# Fitting a nanobody to multidrug-efflux transporter 1 regulator

The nanobody in this study covered a mostly helical surface of multidrug-efflux transporter 1 regulator, a bacterial protein from the Terrabacteria group. Aromatic and aliphatic side chains lay there among polar and charged ones, with loops completing the site. All structures and effects on binding described here were predicted by computation, not measured.

Target sequence, possibly a single domain of the protein: MENKKLFQIGDVAKMFHISVGSLRRYEQAGLLKPEYTDPETGYRYYSARQFEVLNTIRYLRVLDMPLGQIGEFLGNRDIDVIEAKLLNQKKLIEKKRRELETIECKI

Starting nanobody: QLQLVESGGGLVQAGGSMRLSCAASGSIFFYSFGWHRQAPGKQRELVAAIGGDVTIYDDSVKGRFTISRDNTKNTVYLQMNSLKVEDTAVYYCARTAYEGGEFHDYWGQGTQVTVSS

This is the structural model for those sequences.
């Protein structure tokens, strides 16, 4: 069945342009658990259904959202709450951009 | 309550093109969407999925089909080119979200695509 197709952790890392270490870190933080872990080898496999949550984590991490806050969102998807958090992240990024522009002018 | 409405299906000759639309009644930004199809006598199968900037395609449609979305219109698209008779099926739009430790799937009613030789 299409929804039960499994992807090896290395292939998933390639697809999402992240490291295997990041996938392991998300698992350790309780954000994402492999669909199947081979009990003999310990090798991790993911399913296509998990790609939504992985993409959500990746997107929020690019915006420097802490893993704990991402976990709060995944536990209860409140759009108003996440929009407020993203506005705060936008302000931080804008401040950093202005600081970098000042440094570039001095160089 | 989330509603998904597919449109754009119909009859097309082999080699032709068709674009399917899936209009969502709410925001699509933080969710993954997929197009599935079910031919007569067969199980429903995933054709394409999109989540954020990541897309996935079944091998049988790679290079011919393109999934995309417009967040301002809350609409997901499936552009189908070089259509084959084997692509004949009812096409369903679905939203999948992982929340509170569980997967939540929402399905549209489906739109018929018929490819004639």
């Amino acid at each position: 069945m299409e929804n039960k197709k499994l992807f090896q952790i290395g292939d998933v890392a390639k697809m999402f342009h992240i490291s295997v270490g990041s996938l392991r870190r998300y698992e350790q933080a309780g954000l994402l658990k492999p669909e199947y872990t081979d009990p003999e080898t310990g090798y991790r496999y993911y399913s296509a259904r998990q790609f939504e949550v992985l993409n959500t984590i990746r997107y929020l991490r690019v915006l420097d959202m802490p893993l704990g806050q991402i976990g709060e969102f995944l536990g209860n998807r409140d759009i108003d709450v996440i929009e407020a958090k993203l506005l705060n992240q936008k302000k931080l990024i804008e401040k950093k951009r202005r600081e970098l522009e000042t440094i570039e002018c001095k160089i | 309550q989330l509603q998904l409405v597919e449109s754009g299906g119909g009859l097309v000759q082999a080699g032709g093109s068709m674009r399917l639309s899936c209009a969502a009644s709410g925001s699509i930004f933080f969710y993954s969407f997929g197009w599935h199809r079910q031919a007569p006598g067969k199980q429903r199968e995933l054709v394409a999925a999109i989540g954020g900037d990541v897309t996935i395609y079944d091998d049988s449609v790679k290079g011919r089909f393109t999934i995309s979305r417009d967040n301002t219109k809350n609409t997901v698209y499936l552009q189908m080119n070089s259509l084959k008779v084997e692509d004949t099926a009812v096409y369903y739009c679905a939203r999948t979200a992982y929340e509170g430790g569980e997967f939540h799937d929402y399905w549209g009613q489906g739109t018929q695509v018929t490819v004639s030789s």

Residues are numbered sequentially along each chain, not by an antibody scheme. Of the nanobody's three binding loops, CDR1 began against the target's Y59, I79, I82 and L86, CDR2 against its F16, F51 and N55, and CDR3 against its R49, V53 and R77. Each round made one or two replacements in the template, meaning the best design up to that point.

## Round 1: F30->N

With F30->N in CDR1, the modelled interface deteriorated. The phenylalanine had nestled among target Y59, L60, F73, I79, I82 and L86, with a backbone hydrogen bond to R77. The variant could not be placed reliably, plausibly because a small polar amide suited this hydrophobic patch poorly. The template kept F30.

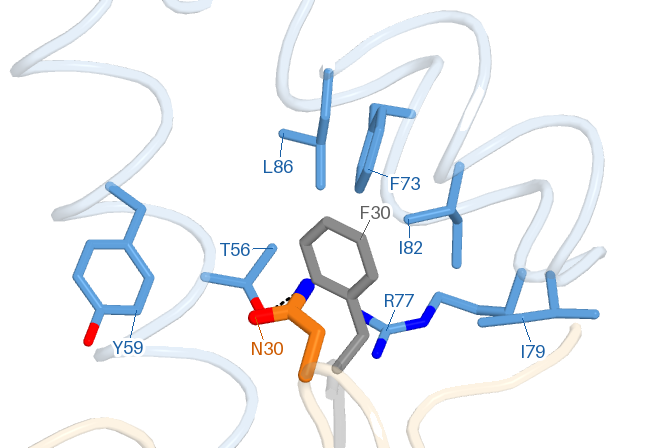
F30->N, with the old side chain in gray, the new one in orange and target residues, including Y59, F73, I79, I82 and L86, in blue. In every panel, a dashed line is a polar contact in that particular model; some don't hold up in repeat predictions, and the text doesn't count them.

## Round 2: G51->T

G51->T in CDR2 improved the modelled interface and entered the template. Glycine had offered a backbone hydrogen bond to target N55, whereas threonine packed against both F51 and N55, probably filling empty space. The whole pose also shifted: binder F30 reached target T56, for example, while binder E99 let go of target R77.

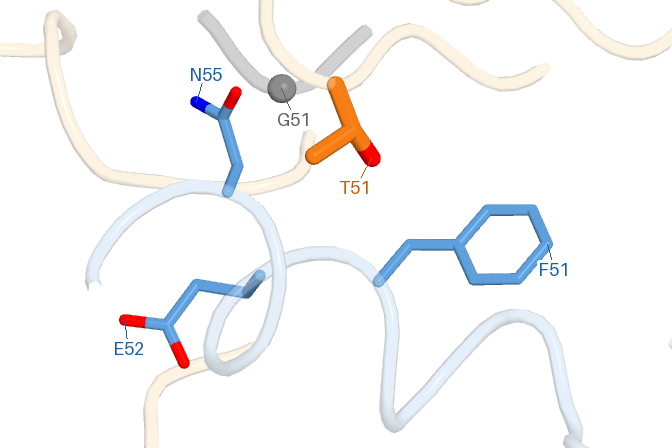
G51->T beside target F51, E52 and N55.

## Round 3: G52->L

After G52->L in CDR2, the modelled interface deteriorated, so glycine stayed. It had only grazed target N55 and Y59. Leucine packed against Y59, but the neighbouring binder T51 lost its contact with target F51. The added bulk may have displaced the loop, costing more than the new contacts were worth.

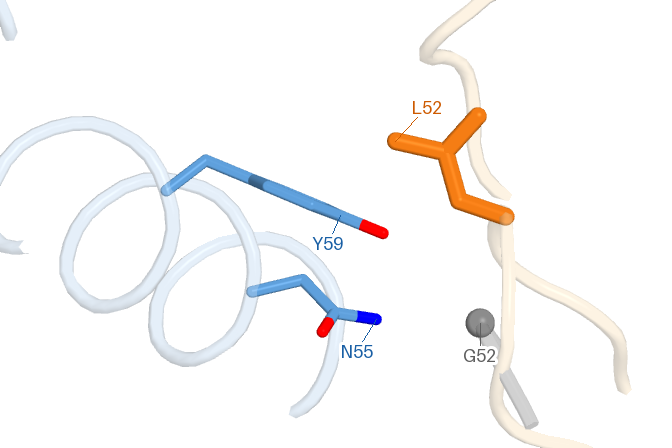
G52->L beside target N55 and Y59.

## Round 4: I56->Y

The CDR2 replacement I56->Y made the modelled interface deteriorate and was dropped. Isoleucine had rested against target F7, and the variant had no dependable pose to inspect. One possibility is that the longer, rigid tyrosine fitted this spot less well than a compact aliphatic group.

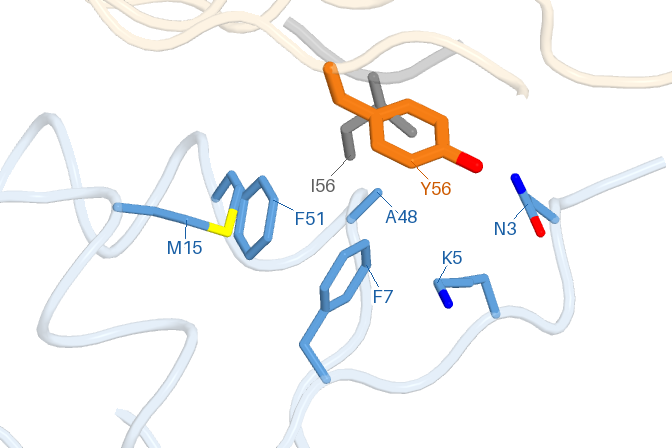
I56->Y with target residues including F7, M15, A48 and F51.

## Round 5: T96->W

T96->W in CDR3 left the modelled interface about level and was not adopted. Threonine had scarcely reached target R49 and E52, while tryptophan lay against R49 and hydrogen-bonded to its backbone. The contacts did not explain why this brought no benefit.

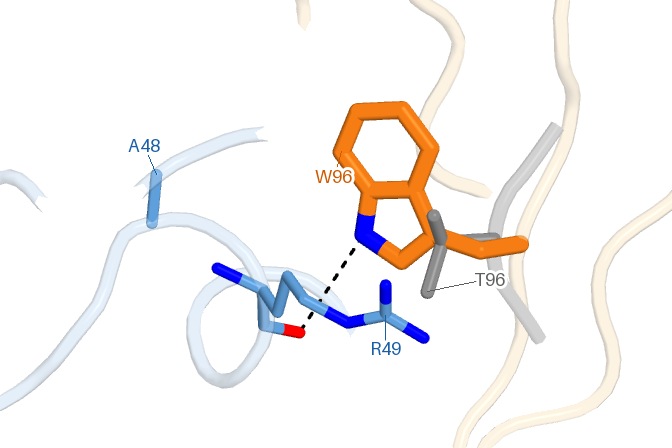
T96->W near target A48 and R49.

## Round 6: T51->A

With T51->A, the modelled interface held steady, and the template retained threonine. Alanine preserved the packing against target F51 but gave up that against N55. Read alongside round 2, this suggested that a small side chain reaching F51 mattered more at this stage than threonine's hydroxyl.

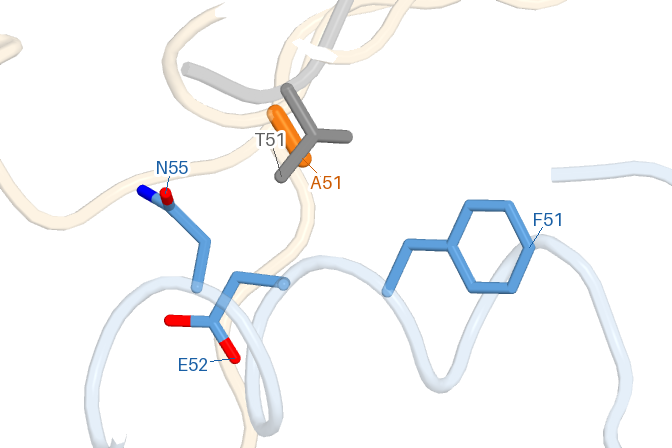
T51->A beside target F51, E52 and N55.

## Round 7: V54->G/I56->Y

The modelled interface deteriorated under V54->G/I56->Y, and both CDR2 replacements were discarded. Valine had covered target M15, F16 and F51, and isoleucine had met F7. No trustworthy pose emerged for the variant. Removing valine's hydrophobic surface could have hurt, but the tyrosine had already been unfavorable alone, so glycine's share remained unknown.

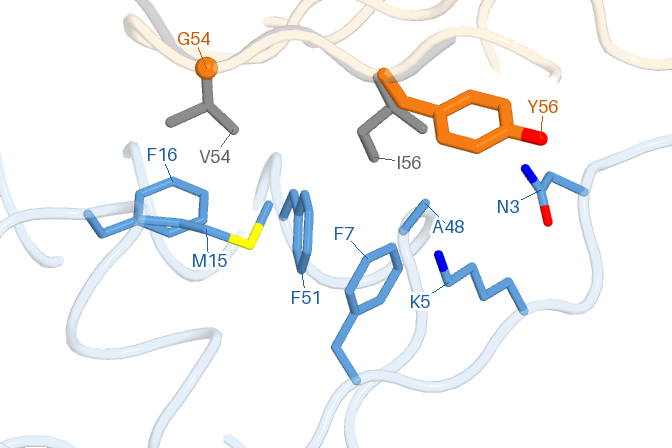
V54->G/I56->Y laid onto the template's pose, near target F7, M15, F16 and F51.

## Round 8: F103->L/D105->Y

F103->L/D105->Y in CDR3 caused the modelled interface to deteriorate, leaving the template as it was. Phenylalanine had spanned target R49, Q50 and V53, of which leucine reached only R49. Aspartate's salt bridge to R49 gave way to a tyrosine that merely brushed target E2. Reduced packing, the lost charge pair or both could have been responsible.

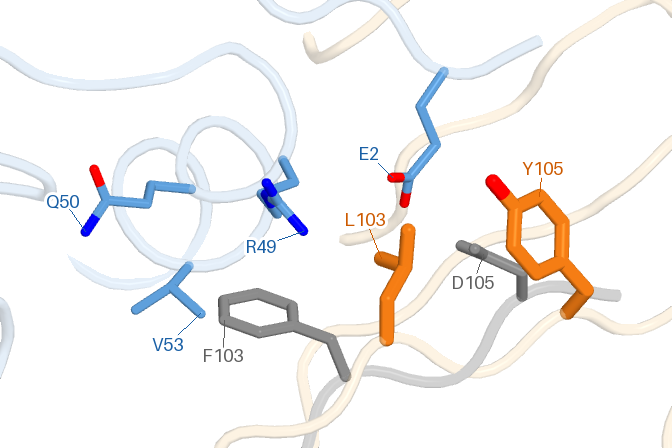
F103->L/D105->Y with target E2, R49, Q50 and V53.

## Round 9: S32->F

With S32->F in CDR1, the modelled interface improved, and this variant became the template. Serine had hydrogen-bonded to the backbone of target E52. Phenylalanine instead lay across A48, R49, F51 and E52, and the broader packing apparently outweighed the lost bond. Even charged residues offer carbon atoms for a nonpolar group to lean on. Elsewhere, binder G100 gained a backbone hydrogen bond with target L74.

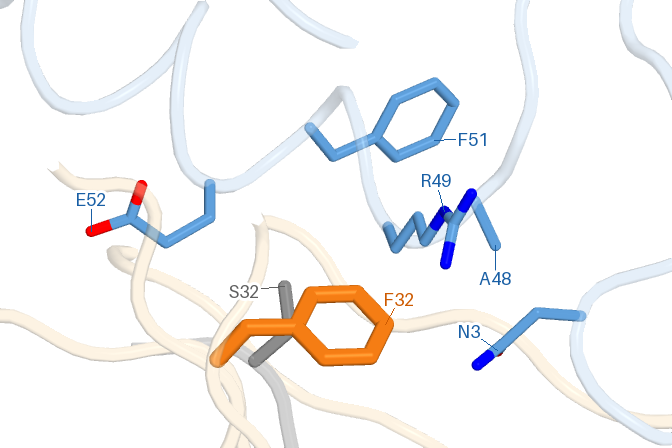
S32->F among target N3, A48, R49, F51 and E52.

## Round 10: E99->G

The modelled interface was essentially unchanged by E99->G in CDR3, so glutamate remained. Its packing against target R77 was exchanged for glancing contacts with L74, N76 and I82. Other contacts came and went, and gains such as a salt bridge from binder R95 to target E83 may have offset the losses.

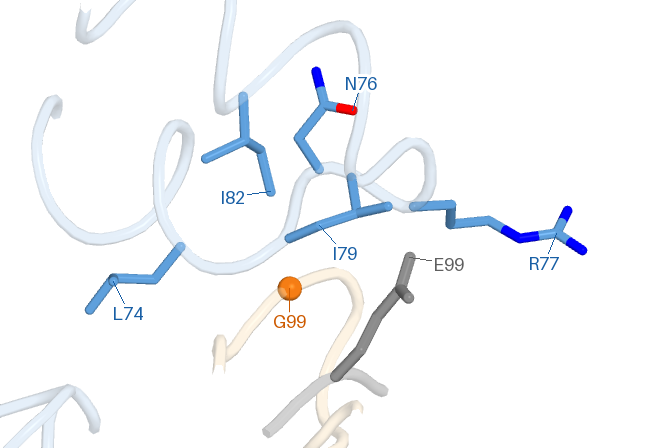
E99->G near target L74, N76, R77, I79 and I82.

## Round 11: T51->K/G100->L

On T51->K/G100->L, the modelled interface deteriorated sharply, and neither replacement was kept. In the template, threonine packed against target F51 and by now hydrogen-bonded to N55, while the CDR3 glycine paired backbone to backbone with target L74. The variant's placement was too uncertain to interpret. A long, charged lysine may have crowded the first site, or leucine may have distorted the second.

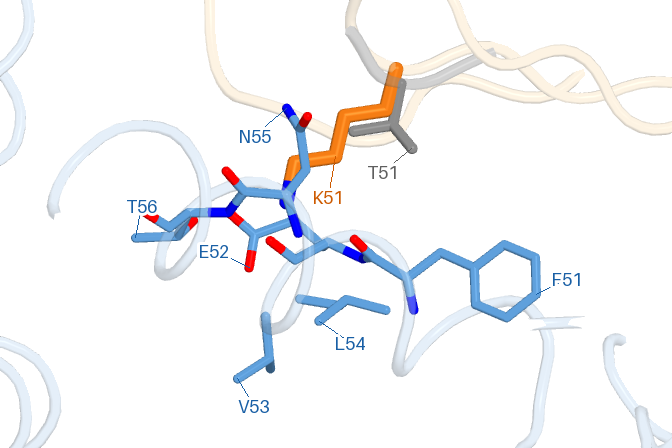
T51->K, with the variant laid onto the template's pose, near target F51, E52, N55 and T56.

## Round 12: F29->L/F32->L

F29->L/F32->L in CDR1 improved the modelled interface greatly, and both leucines were carried forward. Binder F29 had touched target L86, whereas L29 packed against target Y59 and E83 and made a backbone hydrogen bond to Y59. At binder position 32, packing narrowed to target E52 alone. The smaller side chains may have let the loop settle better, although their separate contributions were not resolved.

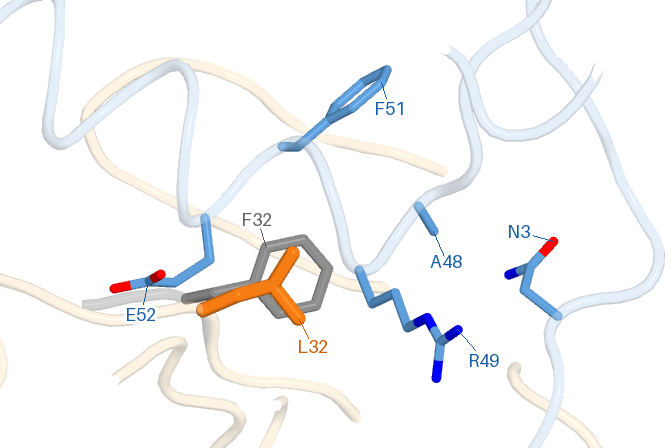
F32->L among target N3, A48, R49, F51 and E52.

## Round 13: L29->A/I56->Y

The modelled interface deteriorated with L29->A/I56->Y, and the template stood. Alanine made no consistent contact where leucine had engaged target Y59 and E83. Tyrosine kept isoleucine's contact with target F7 but lost A48 and F51, so the larger residue reached fewer partners. Either loss could have contributed.

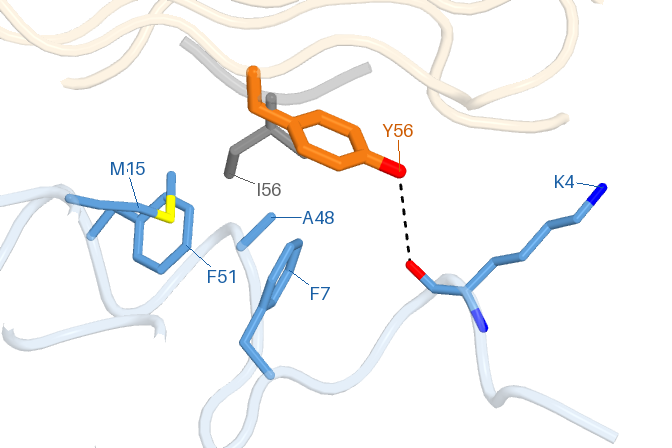
I56->Y near target K4, F7, M15, A48 and F51.

## Round 14: L32->G

L32->G brought a large deterioration in the modelled interface and was rejected. Leucine had packed against target E52, while glycine barely reached M1 and E52. The hydrogen bonds from binder L29 to target Y59 and from binder T51 to target N55 also vanished. This suggested that the side chain at position 32 helped seat its neighbours, or that glycine made the loop too flexible.

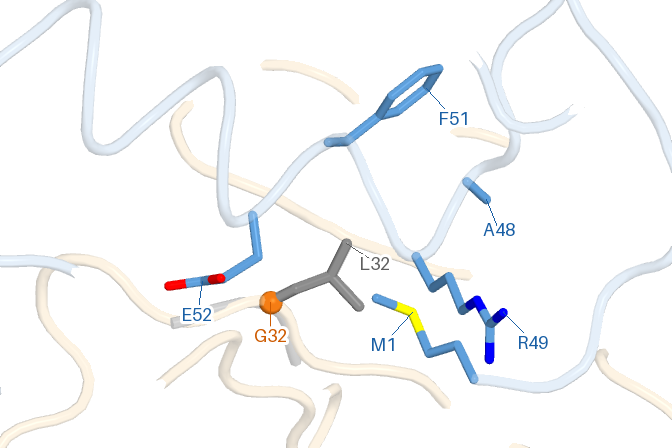
L32->G with target M1, A48, R49, F51 and E52.

## Round 15: G52->I/Y57->Q

Following G52->I/Y57->Q in CDR2, the modelled interface deteriorated markedly, and the pair was set aside. Isoleucine turned glycine's faint contacts with target N55 and Y59 into packing, but binder T51 and L29 lost their hydrogen bonds to those same residues. Position 57 only skimmed target K5 before and after. Crowding at position 52 would fit round 3, though a role for glutamine could not be excluded.

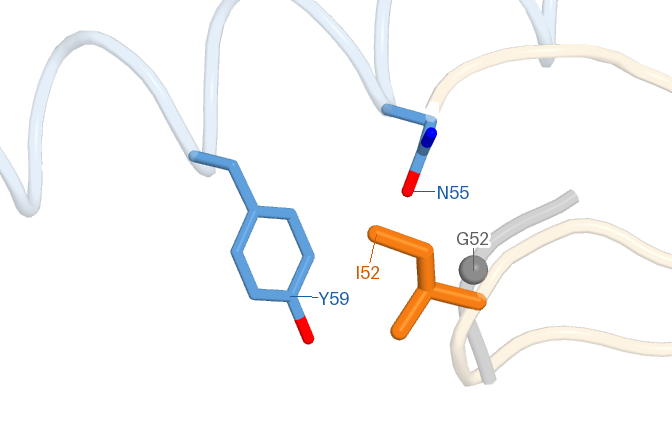
G52->I beside target N55 and Y59.

## Round 16: F30->A/T51->V

F30->A/T51->V made the modelled interface deteriorate and was not retained. Phenylalanine had packed among target Y59, I79, I82, E83 and L86, a patch that alanine hardly reached. Valine, similar in shape to threonine, still met target F51 and N55 but lacked the hydroxyl to bond with N55. Rounds 1 and 6 made the missing ring the likelier cause, without proving it.

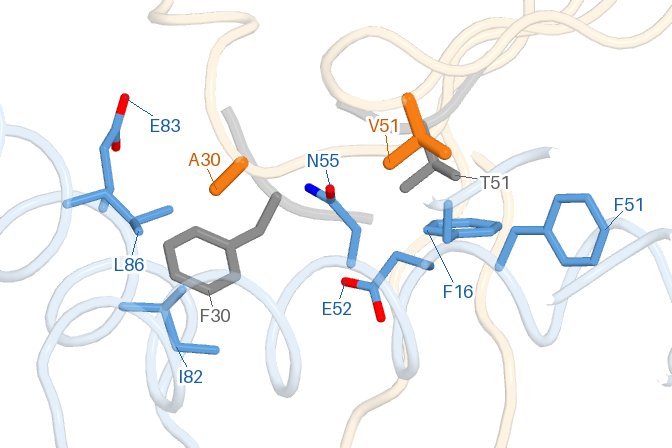
F30->A/T51->V with target residues including F51, N55, I82, E83 and L86.

## Round 17: T51->H

With T51->H, the modelled interface deteriorated steeply, so threonine stayed. Histidine hydrogen-bonded to target N55 and packed against E52 and N55, but it lost threonine's contact with F51. Binder V54 also left target F51, and binder L29 lost its bond to target Y59. The ring was probably too bulky for a position where alanine and threonine had both fitted.

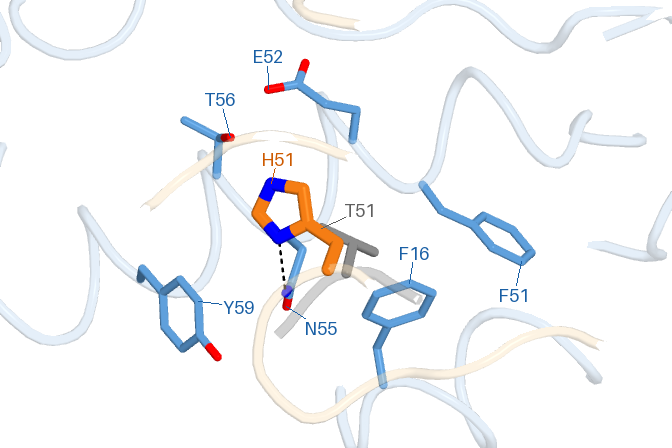
T51->H among target residues including F51, E52, N55 and Y59.

## Round 18: A97->V/F103->I

The modelled interface deteriorated after A97->V/F103->I in CDR3, and the template was kept. Valine packed against target E52 and R77, where alanine had only grazed E52. Isoleucine retained target R49 but lost Q50 and V53, just as leucine had in round 8. The repeated pattern pointed to a preference for the aromatic ring, although position 103 was never changed alone.

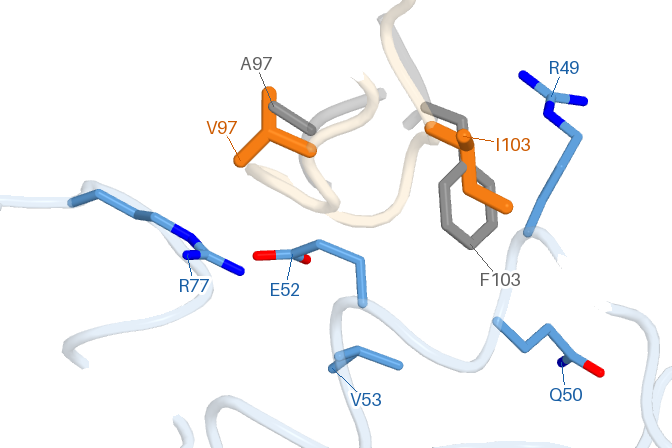
A97->V/F103->I with target R49, Q50, E52, V53 and R77.

## Round 19: V54->S

V54->S in CDR2 made the modelled interface deteriorate severely and was dropped. Serine still touched target M15 and F16 but lost valine's contact with F51. The salt bridge from binder D53 to target R58 disappeared, as did the bond from binder L29 to target Y59. A small polar side chain was presumably a poor cover for this hydrophobic cluster.

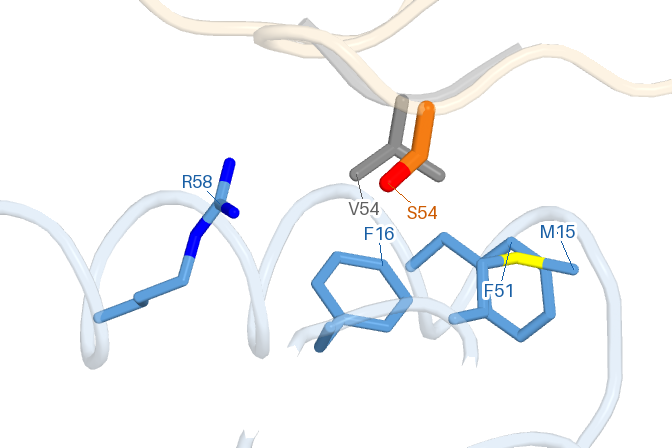
V54->S near target M15, F16, F51 and R58.

## The final design and the target's preferences

The best design overall came from round 12 and differed from the start by F29->L/S32->L/G51->T. Its modelled interface was much improved over the starting one, although it was predicted with only moderate confidence.

Final nanobody: QLQLVESGGGLVQAGGSMRLSCAASGSILFYLFGWHRQAPGKQRELVAAITGDVTIYDDSVKGRFTISRDNTKNTVYLQMNSLKVEDTAVYYCARTAYEGGEFHDYWGQGTQVTVSS

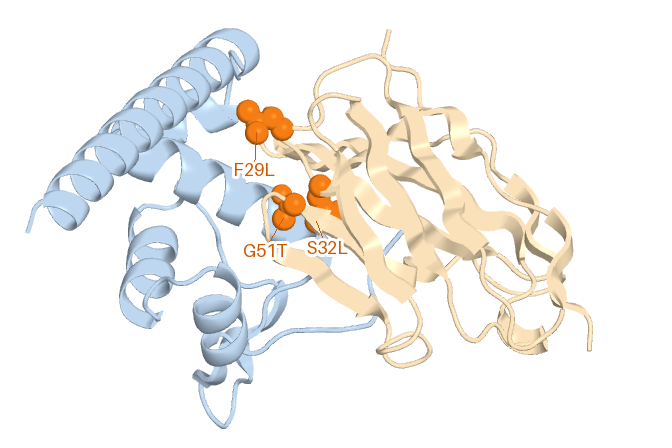
The whole final complex, with the target in pale blue, the binder in pale orange and the side chains that differ from the start as orange spheres.

The predictions favored nonpolar cover for two hydrophobic patches. One, around target Y59, I79, I82 and L86, took the aromatic ring of binder F30. The other, around target F7, M15, F16 and F51, took the compact, branched binder residues V54 and I56. In CDR1, leucines at 29 and 32 did best as a pair, while CDR2 position 51 called for a small side chain, threonine or alanine, against target F51. On the evidence of paired replacements, binder position 103 was best left as a phenylalanine spanning target R49, Q50 and V53.

The predictions disfavored small polar residues at binder positions 30 and 54, glycine at 32, bulk at 51 or in place of G52, and tyrosine at 56. Extra contact at one position was no guarantee of progress, and several variants that gained it fared worse while losing packing against target F51 or hydrogen bonds to N55 and Y59.